# Editing a nanobody against an integrase DNA-binding domain-containing protein

Our target is an integrase DNA-binding domain-containing protein from Hyphomicrobiales.

Target sequence: MPNIYLTDTFVRTVRCPADKDQIIYWDNPVSPDGKVRHGAVGGLGLRVTARGNKSFVHAYAFNGERRRKALGAAGVLNVGSARLAVLERERKLGEGSDPDTDERELTVRDAIDRYWSTHIC

Starting nanobody, numbered sequentially: QVQLQESGGGLVQAGGSLRLSCAASGNIRSSDIMGWYRQAPGKERELVAGITSGGITNYADSVKGRFTISRDNAKNTVYLQMNSLKPEDTAVYYCAVIRFGRSPDEPAIAYWGQGTQVTVSS

Computed backbone of the complex, before any changes:
Amino acid sequence: MPNIYLTDTFVRTVRCPADKDQIIYWDNPVSPDGKVRHGAVGGLGLRVTARGNKSFVHAYAFNGERRRKALGAAGVLNVGSARLAVLERERKLGEGSDPDTDERELTVRDAIDRYWSTHIC
Amino acid sequence: QVQLQESGGGLVQAGGSLRLSCAASGNIRSSDIMGWYRQAPGKERELVAGITSGGITNYADSVKGRFTISRDNAKNTVYLQMNSLKPEDTAVYYCAVIRFGRSPDEPAIAYWGQGTQVTVSS
Repeated sequence: MPNIYLTDTFVRTVRCPADKDQIIYWDNPVSPDGKVRHGAVGGLGLRVTARGNKSFVHAYAFNGERRRKALGAAGVLNVGSARLAVLERERKLGEGSDPDTDERELTVRDAIDRYWSTHIC
Repeated sequence: QVQLQESGGGLVQAGGSLRLSCAASGNIRSSDIMGWYRQAPGKERELVAGITSGGITNYADSVKGRFTISRDNAKNTVYLQMNSLKPEDTAVYYCAVIRFGRSPDEPAIAYWGQGTQVTVSS
């Protein structure tokens, strides 16, 4: 699993190796040149496919289950905004919350509660 | 749909200060990231500062200690306080909202303002 300090220049120029269908580069404070840089976020990856698609992913564990969430396409996200997204998701994980308990689940629960409070009687 | 309106740009001497504001119309979701990007002539657009609804911030190394991002969730407004400005801070500054998909098949979407010019003279 290649580790590299992600930069917007790297995201723009990287290509998937010819012998692979895809590869994920994991954000790391230590680059292959041995220099240490600040701001890298553990669990953030850049997925690059043989067709040239590039997207950011968040790898994490919740209740013993390993997960990988696609965050969004490179170009919509850059390295800075992808790092922010993972930091917020890791904050939720640190509180014991599932970062993929999304607004969709809360909206369903809110609708159920509203249904019971407004129907009957 | 999110629409963004920036204000507060202008011309300032080195060492001076500016405060950028960006008002977002529409509903801002708790998962949205708000932030400021900039693009100087001949350079790629870069994240200057971003902030989550939970208050987590990220700054470009070149602005740490000089710039402060904040947001007013009641007004859906994000601010960038820029102190100790340098000529290299000269750029068009763009407000952005990044909205993440709610399902595995829904892509993230970026909403951009029109940009406001910041020029720092020596």

Every structure and binding outcome you will meet is computed, and none is measured.

## Step 1

We begin with S30R+G50I. Binder Ser30, in CDR1, has no stable contact, and Gly50, in CDR2, grazes target Leu84.

Predicted binding is greatly diminished, so the starting design remains our reference, the best so far. No reliable pose emerges. Isoleucine may need room that glycine leaves free.

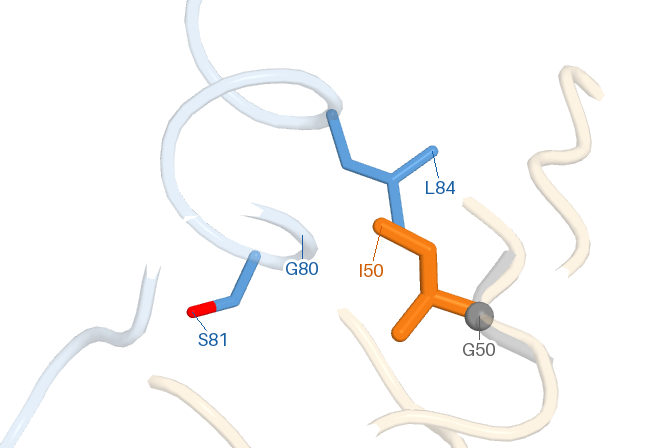
G50I near target Gly80, Ser81 and Leu84, with the old side chain gray, the new one orange and target residues blue. Throughout, dashed lines are the polar contacts of just the one model drawn; the text counts only contacts that most of the models share.

## Step 2

Next comes R29Y+S31H+G54P+I56N. In CDR1, Arg29 rests against target Glu103, which Ser31 brushes. In CDR2, Gly54 skims target Glu88, and Ile56 meets target Leu87 and Arg91.

These edits seem to leave predicted affinity far lower, and we drop them. The model cannot place the binder convincingly. Perhaps proline strains the turn, or asparagine gives up useful hydrophobic contact.

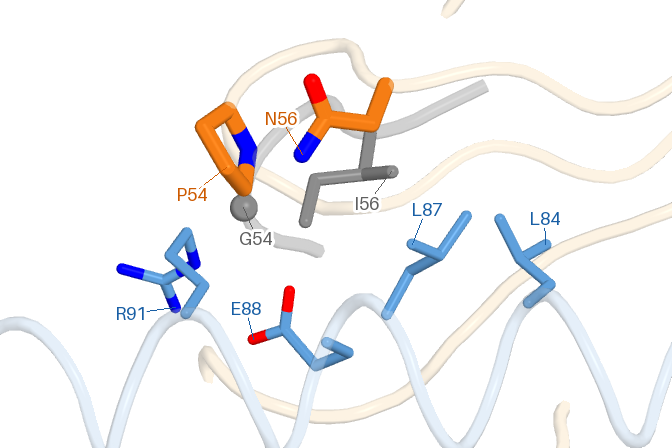
I56N and G54P beside target Leu84, Leu87, Glu88 and Arg91.

## Step 3

Take G50Y+R102H+A108I+I109M. Binder Gly50 sits by target Leu84. In CDR3, Arg102 forms a salt bridge with target Glu103, Ala108 brushes target Leu71, Gly72 and Val76, and Ile109 grazes that same valine.

The prediction classes this mutant as strongly affinity-reducing, and the reference stands. Its pose is uncertain. Both variants that enlarge Gly50 fare badly, which suggests crowding, though neither tests that edit alone.

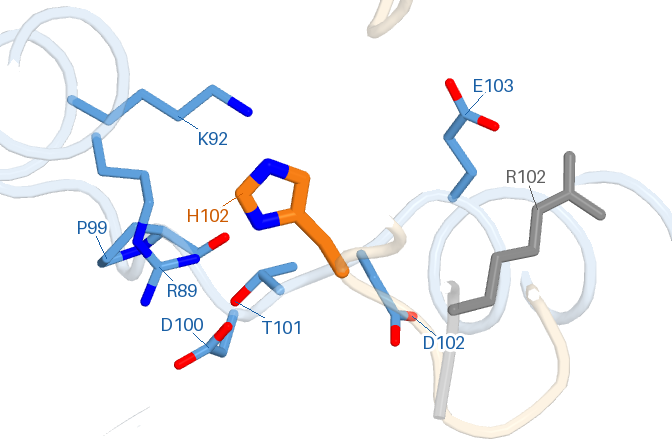
R102H near target Arg89, Asp102 and Glu103.

## Step 4

Now consider R29F+G54S+I98Q+F100V. Binder Arg29 lies against target Glu103, and Gly54 skims target Glu88. In CDR3, Ile98 lightly contacts target Val76, Leu77 and Ser81, while Phe100 presses on target Leu77 and Ala85.

The binder is expected to grip more tightly, and this becomes the reference. In a shifted pose, binder Phe29 contacts target Glu103 and Arg104, Ser54 grazes target Glu88 and Arg91, and Val100 meets target Lys69. Binder Gln98 rests on target Leu77 and hydrogen-bonds to the target's Ser81 backbone. That bond, impossible for an isoleucine side chain, may help, but the four edits share the credit.

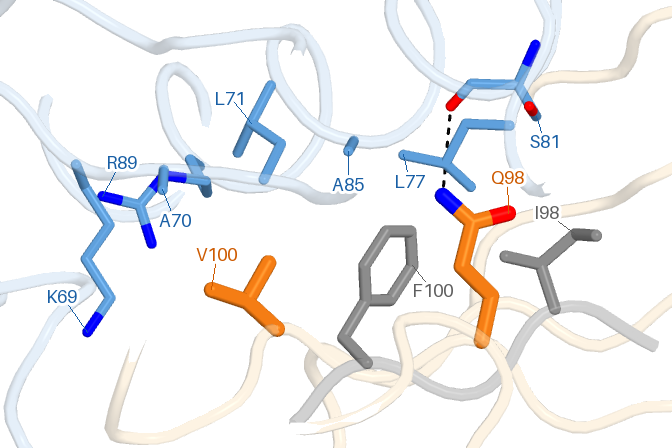
F100V and I98Q among target Lys69, Leu77, Ser81 and Ala85.

## Step 5

Here we examine T52R+V100D. Thr52, in CDR2, nestles against target Leu84 and Glu88, and binder Val100 against target Lys69.

Modelled binding is sharply diminished, and neither edit stays. No dependable pose appears. The new charges look complementary to target Glu88 and Lys69, but arginine may be too long here, and burying aspartate costs it its water.

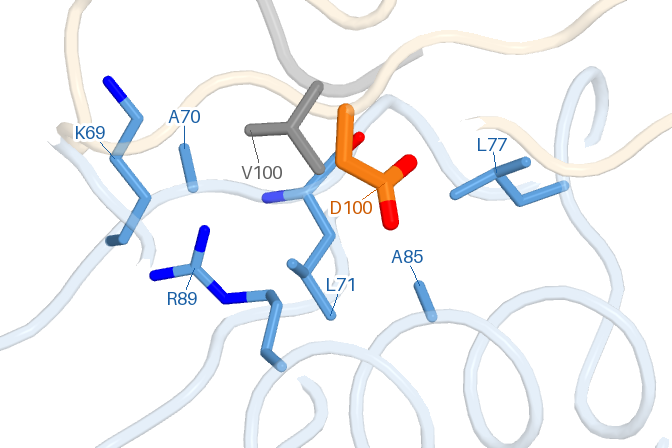
V100D near target Lys69, Leu71, Leu77 and Ala85.

## Step 6

We turn to F29N+S54E+G101D+I109V. Binder Phe29 contacts target Glu103 and Arg104, and Ser54 grazes target Glu88 and Arg91. The binder's Gly101 backbone hydrogen-bonds to target Lys69, and its Ile109 brushes target Val76.

Predicted affinity ends up much lower, so we keep the reference. The complex is too uncertain to read. Losing the aromatic ring or the flexible glycine could be responsible.

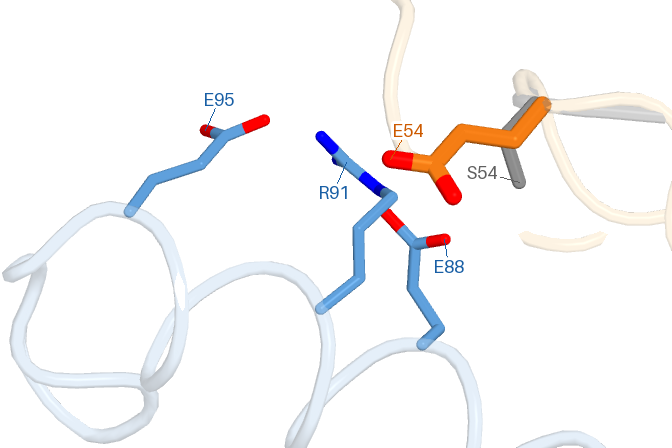
S54E beside target Glu88, Arg91 and Glu95.

## Step 7

Our edits are S54E+I56T+R102G+S103W. Binder Ser54 skims target Glu88 and Arg91, and Ile56 lies on target Leu84 and Leu87. Binder Arg102 bonds through its backbone to target Lys69, which binder Ser103 brushes.

The computed verdict is affinity-reducing, and the reference holds. The nanobody docks differently: Glu54 meets target Arg15 and Pro17, Thr56 meets target Phe10, Thr13 and Val14, and Gly102 and Trp103 settle around target Arg68. Making CDR2 more polar may loosen its hold on the helix leucines.

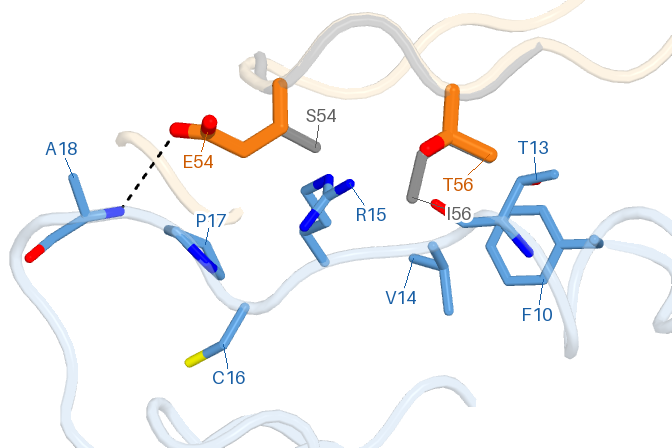
I56T and S54E with target Phe10, Thr13, Val14, Arg15 and Pro17.

## Step 8

Consider V100F+P104D, both in CDR3. Binder Val100 leans on target Lys69, and Pro104 on target Ala70.

The predicted grip is far tighter, giving us a new reference. The restored Phe100 lies against target Leu71 and Ala85, while binder Asp104 has no lasting contact. As the pose shifts, framework Tyr37 hydrogen-bonds to target Asn78, and framework Glu44 forms a salt bridge with target Arg12. The ring plausibly fills hydrophobic space between strand and helix, although removing proline may also help the loop settle.

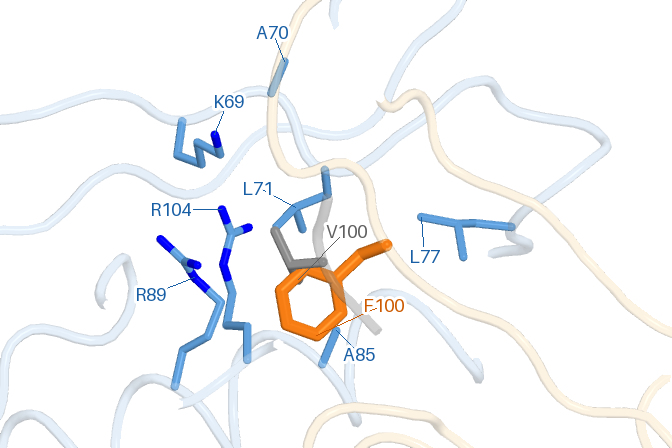
V100F among target Lys69, Leu71, Leu77 and Ala85.

## Step 9

Here we examine I51E+A110I. Ile51, in CDR2, grazes target Leu84, and Ala110, in CDR3, grazes target Val76.

Predicted binding falls steeply, and we discard both. Binder Ile110 now sits against target Val76, but binder Asn58 and Gln98 lose hydrogen bonds to the backbones of target Gly80 and Val76, respectively. Binder Glu51 still only skims target Leu84. Position 51 usually faces a nanobody's core, so a charge there may unsettle CDR2.

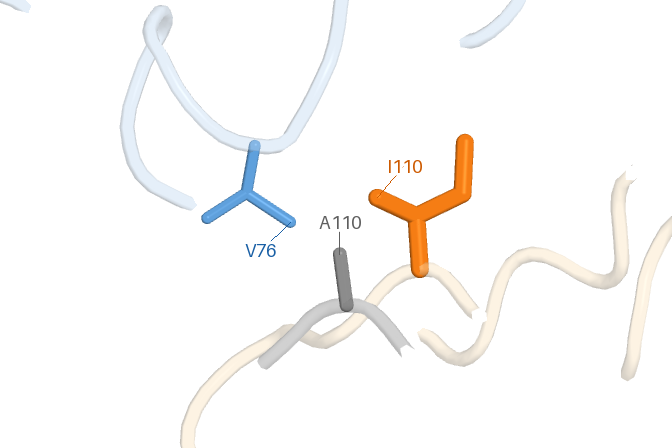
A110I beside target Val76.

## Step 10

F29R+Q98I restores two starting residues. Binder Phe29 rests on target Arg104 and Glu105, and Gln98 hydrogen-bonds to target Ser81 and the target's Val76 backbone.

The pair appears to leave modelled affinity lower, so the reference stays. Binder Arg29 returns to target Glu103, Ile98 makes only glancing contacts, and Tyr37 loses target Asn78. This supports Phe29 and Gln98 together, with the glutamine's hydrogen bonds a likely contributor.

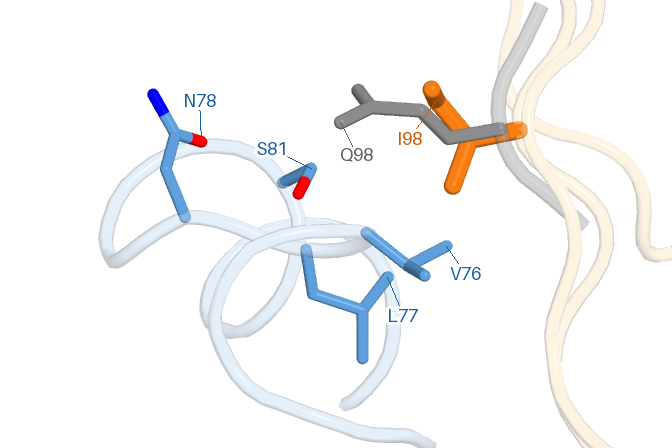
Q98I among target Val76, Leu77, Asn78 and Ser81.

## Step 11

Now take I33E+R102Y. Ile33, in CDR1, presses on target Leu84, and the binder's Arg102 backbone bonds to target Lys69.

This mutant is predicted to be strongly affinity-reducing, and we set it aside. No trustworthy pose results. A charged carboxylate is probably a poor partner for that leucine, though the tyrosine may contribute.

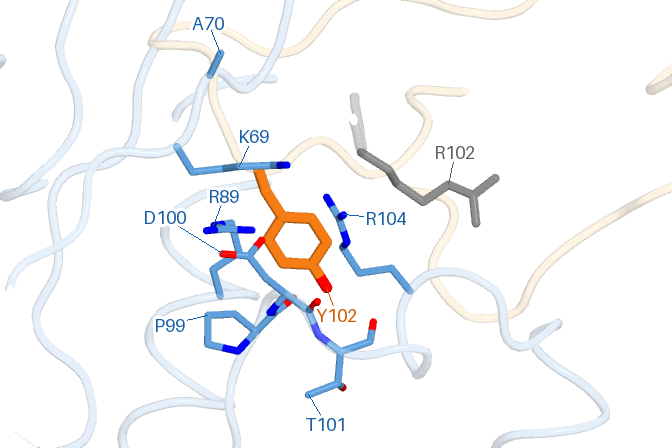
R102Y near target Lys69, Arg89 and Arg104.

## Step 12

Next is S30V+F100W+G101V+A110W. Binder Ser30 brushes target Glu103 and Leu106, and Ala110 brushes target Val76. Binder Phe100 contacts target Leu71 and Ala85, while Gly101 pairs backbone to backbone with that leucine.

The expected grip is far looser, and the reference is unchanged. The model settles on no clear pose. Every edit adds bulk, which may overfill the space around CDR3.

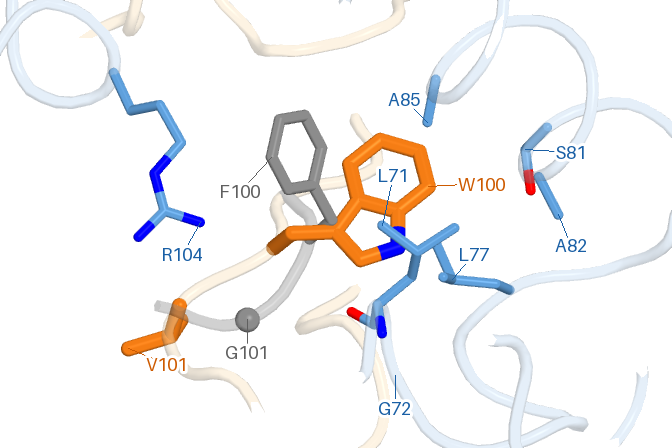
F100W and G101V near target Leu71, Gly72, Leu77 and Ala85.

## Step 13

Here we examine F29Y+R102L. Binder Phe29 lies on target Arg104 and Glu105, and Arg102 has its backbone bond to target Lys69.

Predicted binding is essentially unaffected, so we retain the reference. Binder Tyr29 meets target Glu103, while Leu102 keeps the backbone bond and adds contact with target Arg104. Keeping a ring and a bond that needs no particular side chain may explain the tolerance.

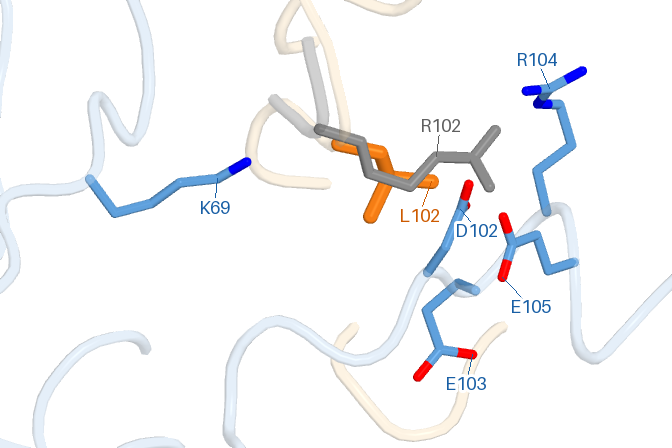
R102L near target Lys69, Glu103 and Arg104.

## Step 14

Consider I33F+N58V. Binder Ile33 and CDR2's Asn58 both contact target Leu84, and the asparagine hydrogen-bonds to the target's Gly80 backbone.

Computed affinity comes out far lower, and neither edit is kept. The binder's placement is unreliable. Valine's side chain cannot make that hydrogen bond, and phenylalanine may crowd the helix.

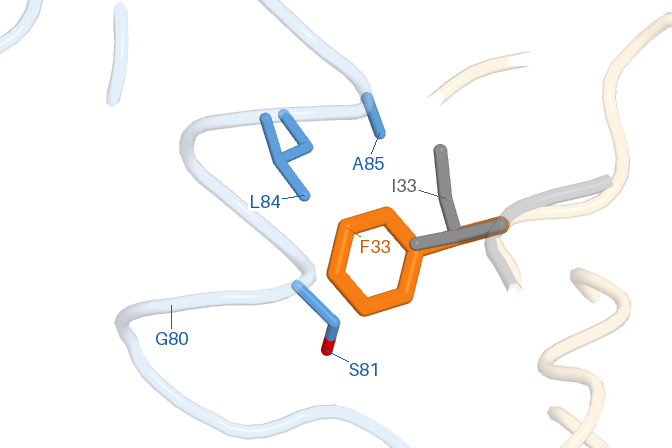
I33F beside target Gly80, Ser81, Leu84 and Ala85.

## Step 15

Take A108P+I109P. Binder Ala108 skims target Leu71, Gly72 and Val76, and Ile109 grazes the same valine.

The prediction is strongly affinity-reducing, and the reference stands. No credible pose is found. Such light contacts hardly explain the loss, but consecutive prolines may force CDR3 out of shape.

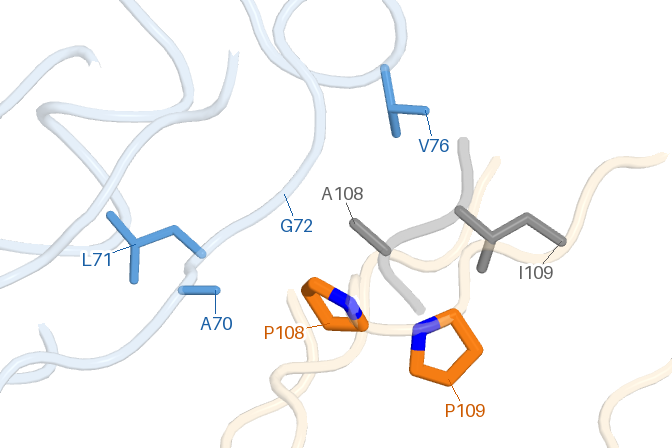
A108P and I109P near target Ala70, Leu71, Gly72 and Val76.

## What this target wants

The best design comes from step 8. It carries R29F+G54S+I98Q+P104D and is predicted to bind far better than the start.

Final sequence: QVQLQESGGGLVQAGGSLRLSCAASGNIFSSDIMGWYRQAPGKERELVAGITSSGITNYADSVKGRFTISRDNAKNTVYLQMNSLKPEDTAVYYCAVQRFGRSDDEPAIAYWGQGTQVTVSS

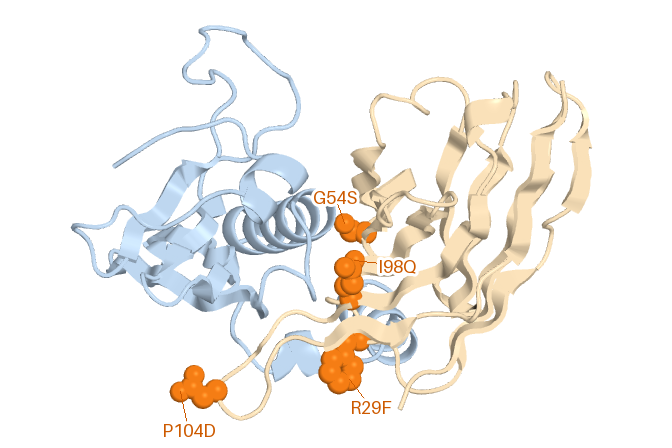
The final complex, target pale blue and binder pale orange, with side chains that differ from the start as orange spheres.

Along the target's helix, the predictions favor medium-sized hydrophobic side chains: binder Ile33 on target Leu84, and Ile56 on target Leu87. Small polar residues surround them. Binder Thr52 and Ser54 bond to target Glu88, Ser54 also to target Arg91, and Asn58 to the target's Gly80 backbone.

In CDR3, they favor Gln98 bonding to target Val76 and Ser81, Phe100 against target Leu71 and Ala85, and a backbone at 101 and 102 that can bond to target Leu71 and Lys69. At the edge, binder position 29 accepts phenylalanine or tyrosine, and 102 arginine or leucine. Framework Tyr37, Glu44 and Leu47 meet target Asn78, Arg12 and Gly80, respectively.

The predictions disfavor designs that enlarge binder Gly50 or Gly101, put charge at 33, 51, 52 or 100, or add prolines at 108 and 109. Since every edit came with others, these warnings apply most firmly to the combinations tried.